Scientist: The target is a DUF4440 domain-containing protein from Micrococcales, possibly just one domain of it: MTDATAAAIAGELALLDPALRADRDTASRLIDPEFVEVGQGGRLWDHAAILHEFGSASSMPHVMVSEMDARRLADHLVLVTYVSTIENRSVRRSSIWRDSDVGWRVMFHQGTRID

The starting binder is a nanobody, numbered sequentially along its chain: DVQLVESGGGLVQAGGSLRLSCAASGFTSSIIARYWGRQAPGKGREWVSGIIANGAFKAYASSVKGRFTISRDNAKNTLYLQMNNLKPEDTALYYCVKVTLRLGASSGSASFDYYWGQGTQVTVSS

Predicted complex (target, then binder):
């Protein structure tokens, strides 16, 4: 049996990979149909909008991840938290991953800029 | 057939350093991540550090921030963990993992498959 926290971390890291993001079919299988993201500027993104953004990006900046942690909130829910850094700009991030009959999917993401 | 063999563990005093190695063999076509985990006596598994995107991105758990460095040697298919300033709390069986993503033929499903080794023991004395 796969550990729920391991599955959520694997999924979060997979969605950071530019090659996976560019693969619409694969990326869509890791993103819950009810997905919502609150961007670091306050914009709301849904499933379709985030997949379009992944597919339309012309370049993918290098991302450094630190302070990665995951904890189980319930049998089918994991909270993942970390800090991402791109070109000296850091964002504190949280994601909620949900297990279902089709696998683990991210259902919520929020970033908060660290100045 | 995927095989992972860890090495480099041992007994070390607090403040010391160790370098762990994970040699991999066999072929997989869908590796999405390679990482180190650890399990202390009587505790659950803890994710420690990972590397993705063929080495471009490195990630660390908060518990090892600034003390551990993950790296890889692509030519030798080997993953490393440099552990500095070791603490008694770092005592654990350390194991490496390859993670692959398997897509279902229909319904849009995706699953993670894990390949792990037997681990190498790290014991940090006070």
């Amino acid at each position: 049996m796969t550990d729920a926290t391991a599955a959520a971390i694997a999924g979060e890291l997979a969605l950071l990979d530019p090659a996976l993001r560019a693969d619409r079919d694969t990326a869509s299988r890791l993103i819950d149909p009810e997905f919502v993201e609150v961007g670091q500027g306050g914009r709301l993104w849904d499933h379709a909008a985030i997949l379009h953004e992944f597919g339309s990006a012309s370049s993918m900046p290098h991302v450094m991840v630190s302070e990665m942690d995951a904890r189980r909130l319930a049998d089918h829910l994991v909270l993942v938290t970390y800090v991402s850094t791109i070109e000296n700009r850091s964002v504190r991030r949280s994601s909620i991953w949900r297990d279902s009959d089709v696998g683990w999917r991210v259902m919520f993401h929020q970033g908060t800029r660290i100045d | 057939d995927v095989q992972l063999v860890e090495s480099g563990g041992g007994l070390v005093q607090a403040g010391g350093s160790l370098r762990l190695s994970c040699a991999a063999s066999g072929f997989t076509s869908s590796i999405i991540a390679r990482y180190w985990g650890r399990q202390a006596p009587g505790k659950g598994r803890e994710w420690v550090s990972g590397i993705i995107a063929n080495g471009a991105f490195k990630a660390y758990a908060s518990s090892v921030k600034g003390r551990f460095t993950i790296s890889r040697d692509n030519a030798k298919n080997t993953l490393y963990l440099q552990m500095n300033n070791l603490k008694p709390e770092d005592t654990a069986l350390y194991y490496c993992v390859k993670v692959t993503l398997r897509l279902g033929a229909s319904s849009g499903s995706a699953s993670f498959d894990y390949y792990w080794g037997q681990g190498t023991q790290v014991t940090v004395s006070s």

Where does it sit?

Colleague: Its CDR2 and neighboring framework lie along the target's stretch from His62 to Met68. CDR3 reaches the target's helices around Ala10 and Arg29, and a loop at Val102. Every structure and outcome we discuss is a model's prediction, not a measurement.

Scientist: The first round changes alanine 105 to tyrosine and serine 111 to asparagine, both in CDR3. What happens?

Colleague: The pair ranks better and becomes the parent sequence, the basis for further substitutions. Neither old residue has a steady contact. Now Tyr105 packs against the target's Arg29, and Asn111 grazes its Gly103. An aromatic ring suits arginine's flat end, but either substitution could be responsible.

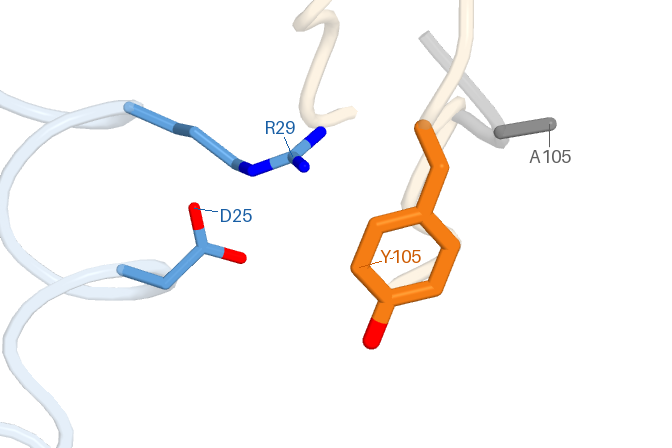
Alanine 105 to tyrosine near the target's Asp25 and Arg29, with the old side chain gray, the new one orange and target residues blue. In every panel, a dashed line is a polar contact in that particular model; the discussion ignores those that don't recur across predictions.

Scientist: What about leucine 103 to proline, in the same loop?

Colleague: That ranks far worse. Leu103 rests against the target's Arg29, whereas the proline variant has no reliable predicted placement. Proline shortens the side chain and constrains the backbone, which may distort the loop.

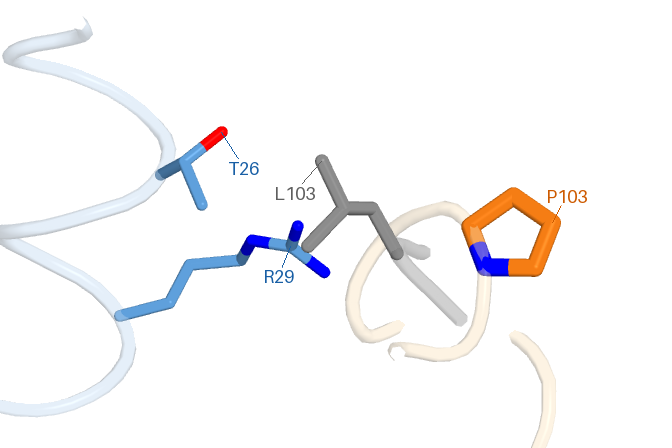
Leucine 103 to proline, beside the target's Thr26 and Arg29.

Scientist: And isoleucine 32 to leucine, in CDR1?

Colleague: The ranking is about the same, so the parent keeps isoleucine. Both similarly sized hydrophobic side chains lean on the target's Ala14, although the binder's Ile52 loses contact with the target's Leu16.

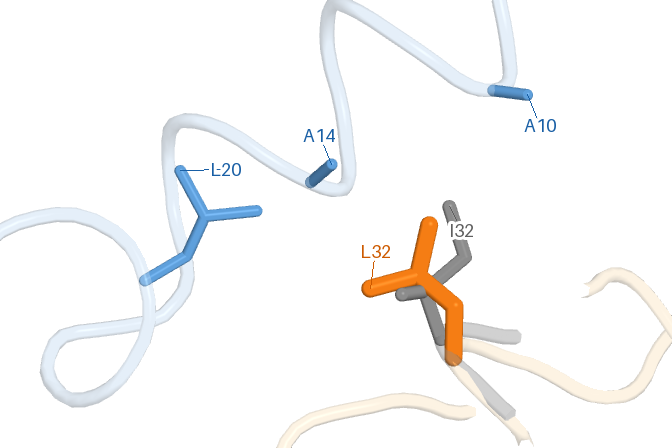
Isoleucine 32 to leucine, with the target's Ala10, Ala14 and Leu20.

Scientist: How does alanine 110 to serine fare in CDR3?

Colleague: It ranks far worse. Ala110 packs on the target's Arg29 and shares a backbone hydrogen bond with its Val102; serine only brushes the target's Gly103. The binder's Ser109 and Ser62 also lose backbone hydrogen bonds. A polar hydroxyl may fit poorly where the methyl group sits.

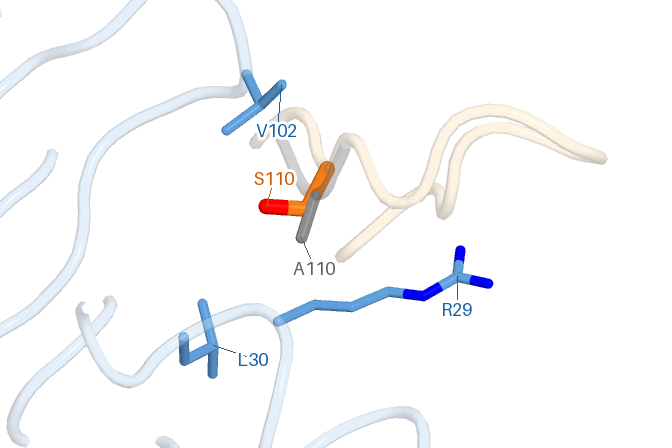
Alanine 110 to serine, among the target's Arg29, Leu30 and Val102.

Scientist: Suppose we change glycine 104 to glutamine, also in CDR3.

Colleague: Then the design ranks worse. The backbone hydrogen bond to the target's Arg29 survives, but the framework's Ser62 lets go of the target's Glu67 and Met68. Glycine's flexibility may help seat the loop, though the local contacts don't explain the drop.

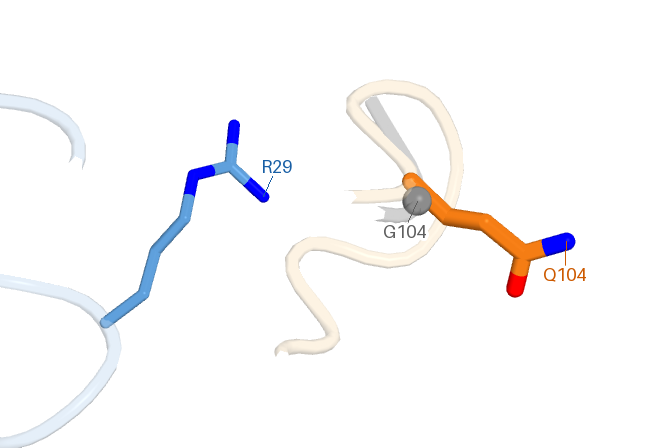
Glycine 104 to glutamine, next to the target's Arg29.

Scientist: What if isoleucine 32 to leucine comes with serine 109 to arginine in CDR3?

Colleague: Together they rank far worse. Leu32 still meets the target's Ala14. Arg109 keeps serine's packing on the target's Val102, but trades the backbone hydrogen bond to Arg29 for a bond to Asp101's backbone. The framework's Tyr60 loses its hold on the target's Met64 and Val65. Leucine alone is neutral, so the arginine or the combination may be responsible.

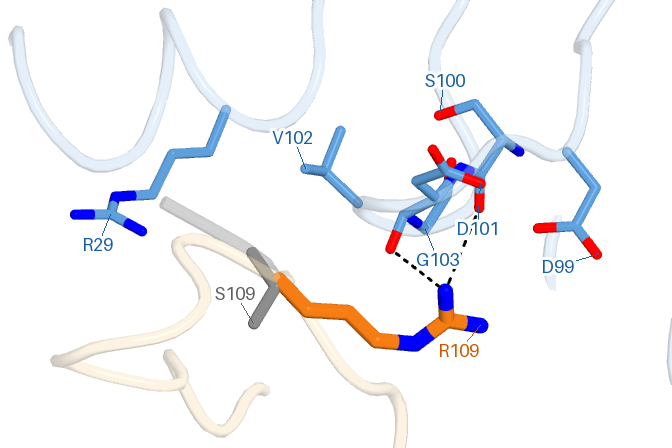
Serine 109 to arginine, with the target's Arg29 and its Asp99 to Gly103 stretch.

Scientist: How about isoleucine 32 to glycine with leucine 101 to serine in CDR3?

Colleague: Far worse is how that ranks, and the model cannot place it with confidence. In the parent, Ile32 covers the target's Ala14, and Leu101 lightly touches its Leu20 and Thr26. Both substitutions remove hydrophobic bulk, a plausible cost that we can't assign to either.

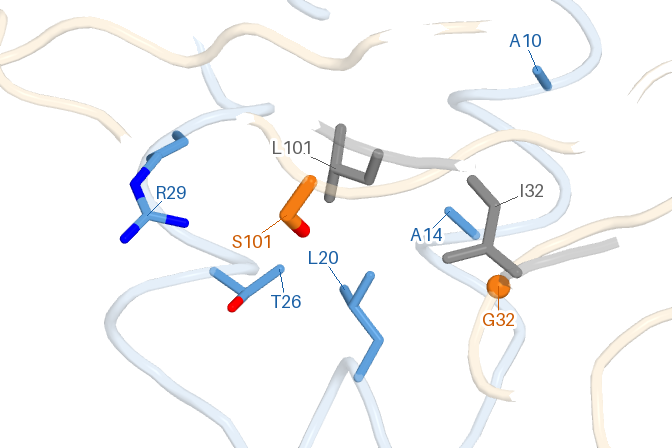
Isoleucine 32 to glycine and leucine 101 to serine, near the target's Ala14, Leu20 and Thr26.

Scientist: Take tyrosine 35 to lysine in CDR1, plus serine 109 to tyrosine.

Colleague: This variant ranks far worse, also without a dependable pose. The parent's Tyr35 skims the target's Ala6, while Ser109 contacts its Arg29 and Val102. A charge near the helix or a rigid ring beside the loop could be unwelcome, but there are no trustworthy new contacts to tell us.

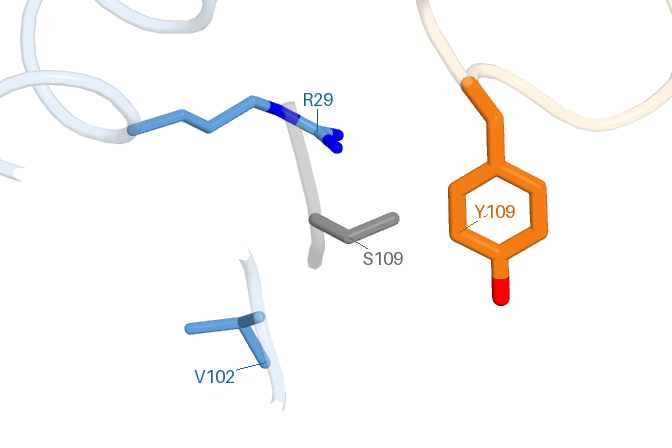
Serine 109 to tyrosine, overlaid on the earlier design's pose by the target's Arg29 and Val102.

Scientist: And alanine 33 to glutamine in CDR1, with serine 109 to arginine?

Colleague: That ranks better, and both enter the parent sequence. Ala33 has no steady contact, but glutamine reaches the target's Ala10, packing on it and hydrogen bonding to its backbone. Arg109 bonds to the backbone of the target's Asp101, this time keeping both Arg29 and Val102. The gain comes despite the binder's Lys65 losing its salt bridge to the target's Glu67, and Tyr114 leaving the target's Ala6 and Ala7. Arginine's effect seems to depend on context, and neither substitution is isolated.

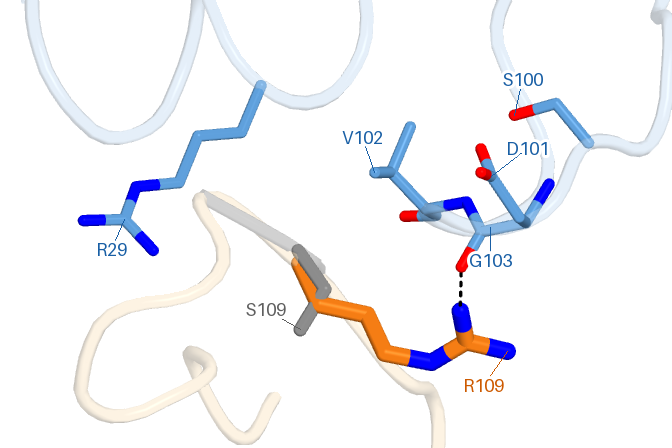
Serine 109 to arginine, alongside the target's Arg29, Asp101 and Val102.

Scientist: What follows from lysine 58 to arginine in CDR2 and phenylalanine 112 to histidine in CDR3?

Colleague: The result ranks far worse. Position 58 keeps its backbone pairing with the target's Val65. Phe112 packs on the target's Ala10, Gly11 and Leu30, whereas histidine only grazes Ala7, Ala10 and Gly11. CDR3 also loses hydrogen bonds to the target's Arg29 and Arg105. The smaller, more polar ring is the likelier cause, though it isn't tested alone.

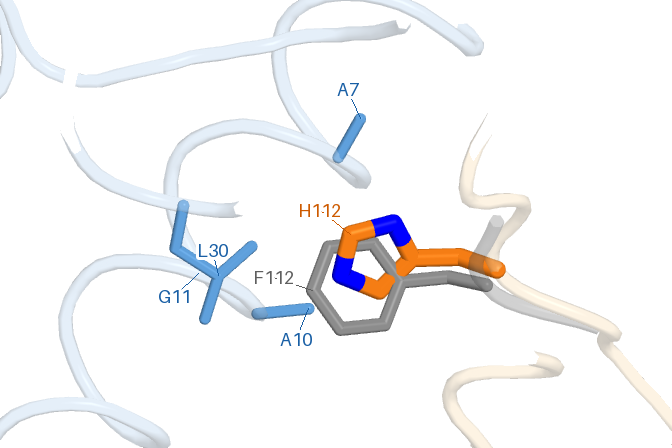
Phenylalanine 112 to histidine, facing the target's Ala7, Ala10, Gly11 and Leu30.

Scientist: Consider phenylalanine 57 to methionine and lysine 58 to tyrosine, both in CDR2.

Colleague: They rank about level with the parent, which stays. On the target, methionine keeps phenylalanine's contacts with Leu16 and Val63, exchanging Pro18 and His62 for Leu13 and Val65. Tyr58 retains the backbone pairing with Val65 and adds Val63. A flexible hydrophobic chain apparently can stand in for the ring, and backbone pairing needs no particular side chain.

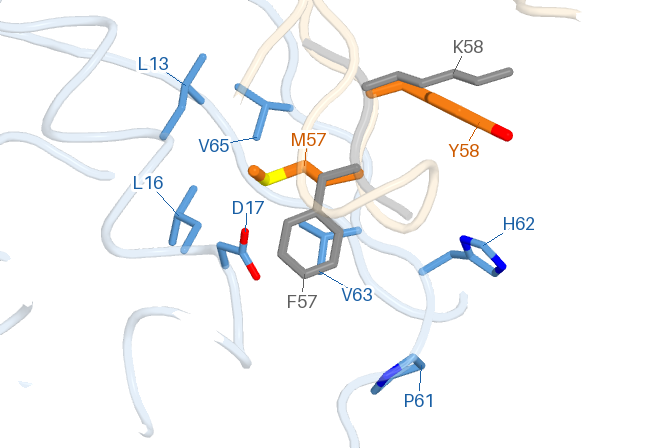
Phenylalanine 57 to methionine and lysine 58 to tyrosine, near the target's Leu13, Leu16, Val63 and Val65.

Scientist: What does alanine 56 to glycine do in CDR2?

Colleague: It ranks better and joins the parent sequence. Alanine brushes the target's His62 and Val63, glycine only His62. The gains lie elsewhere: the binder's Asn54 packs against and hydrogen bonds to the target's Asp17, and Ser62 bonds to the target's Asp69. A freer backbone may let CDR2 settle closer.

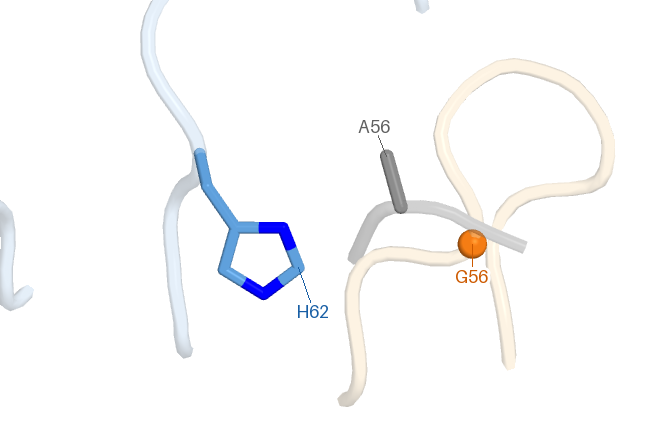
Alanine 56 to glycine, beside the target's His62.

Scientist: And glutamine 33 to tryptophan with tyrosine 105 to histidine?

Colleague: Those rank far worse. Tryptophan packs on the target's Ala10 and Ala14, but gives up glutamine's Leu13 contact and its hydrogen bond to Ala10. His105 loses tyrosine's light touch on the target's Asp25 and Arg29, and the binder's Asn54 parts from Asp17. The bulky tryptophan may displace the loops, though histidine could contribute too.

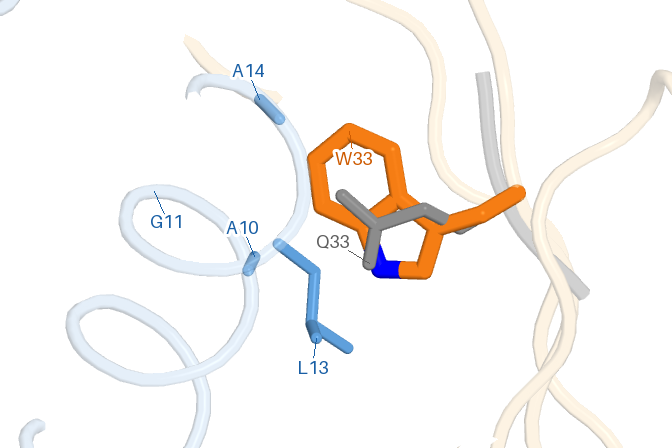
Glutamine 33 to tryptophan, along the target's Ala10, Gly11, Leu13 and Ala14.

Scientist: How do isoleucine 52 to phenylalanine in CDR2 and glycine 104 to threonine compare?

Colleague: They rank far worse than the parent. Ile52 touches the target's Leu13, Leu16 and Asp17, while phenylalanine retains only Leu13, and the bonds to the target's Asp17 and Asp69 disappear. Thr104 keeps the backbone bond to the target's Arg29. The ring may fit badly, but glutamine's result at 104 suggests that losing glycine also costs something.

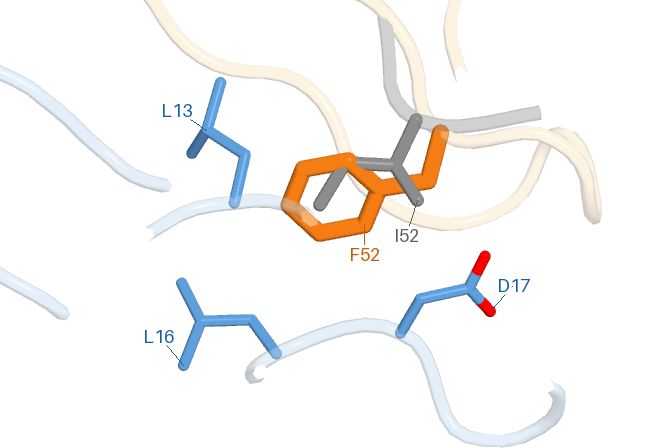
Isoleucine 52 to phenylalanine, with the target's Leu13, Leu16 and Asp17.

Scientist: What about glycine 108 to aspartate and phenylalanine 112 to tyrosine, in CDR3?

Colleague: The combination ranks far worse and yields no convincing placement. In the parent, Gly108's backbone bonds to the target's Arg105, and Phe112 lies against its Ala10, Gly11 and Leu30. Aspartate could strain the loop, or tyrosine could push a hydroxyl into a nonpolar patch.

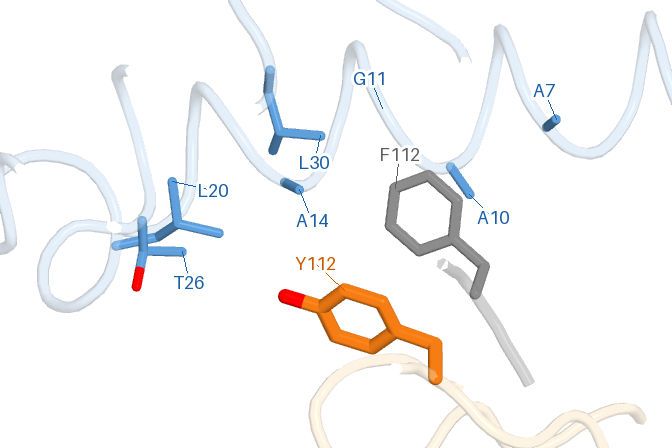
Phenylalanine 112 to tyrosine, overlaid on the earlier design's pose near the target's Ala10, Gly11 and Leu30.

Scientist: Which design comes out best overall?

Colleague: The one carrying Gln33, Gly56, Tyr105, Arg109 and Asn111. It ranks far better than the start, with a confidently predicted interface: DVQLVESGGGLVQAGGSLRLSCAASGFTSSIIQRYWGRQAPGKGREWVSGIIANGGFKAYASSVKGRFTISRDNAKNTLYLQMNNLKPEDTALYYCVKVTLRLGYSSGRANFDYYWGQGTQVTVSS

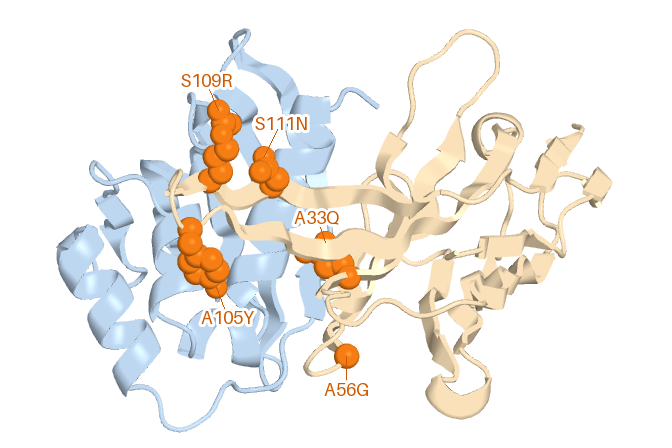
The final complex, with the target pale blue, the binder pale orange and side chains that differ from the start as orange spheres.

Scientist: So what does this target want from a binder?

Colleague: The predictions favor backbone pairing between binder residues 58, 60 and 62 and the target's Val65 to Met68. Hydrophobic side chains cover the nonpolar patches: Trp47 on the target's Ile9 and Met68, Ile52 on its Leu13 and Leu16, phenylalanine or perhaps methionine at 57 on its Val63, and Phe112 on its Ala10, Gly11 and Leu30.

They also favor leucine at 103 and alanine at 110 against the target's Arg29, with glycine at 56, 104 and probably 108. Gln33, Asn54 and Arg109 supply hydrogen bonds to the target's Ala10, Asp17 and Asp101, although Gln33 and Arg109, like Tyr105 and Asn111, are supported only as a pair.

The clearest things to avoid are proline at 103, serine at 110 and a larger residue at 104. On the less direct evidence of paired substitutions, the predictions also discourage bulky rings at 33, 52 and 109, more polar rings at 112, lysine at 35, and stripping hydrophobic bulk from 32 and 101.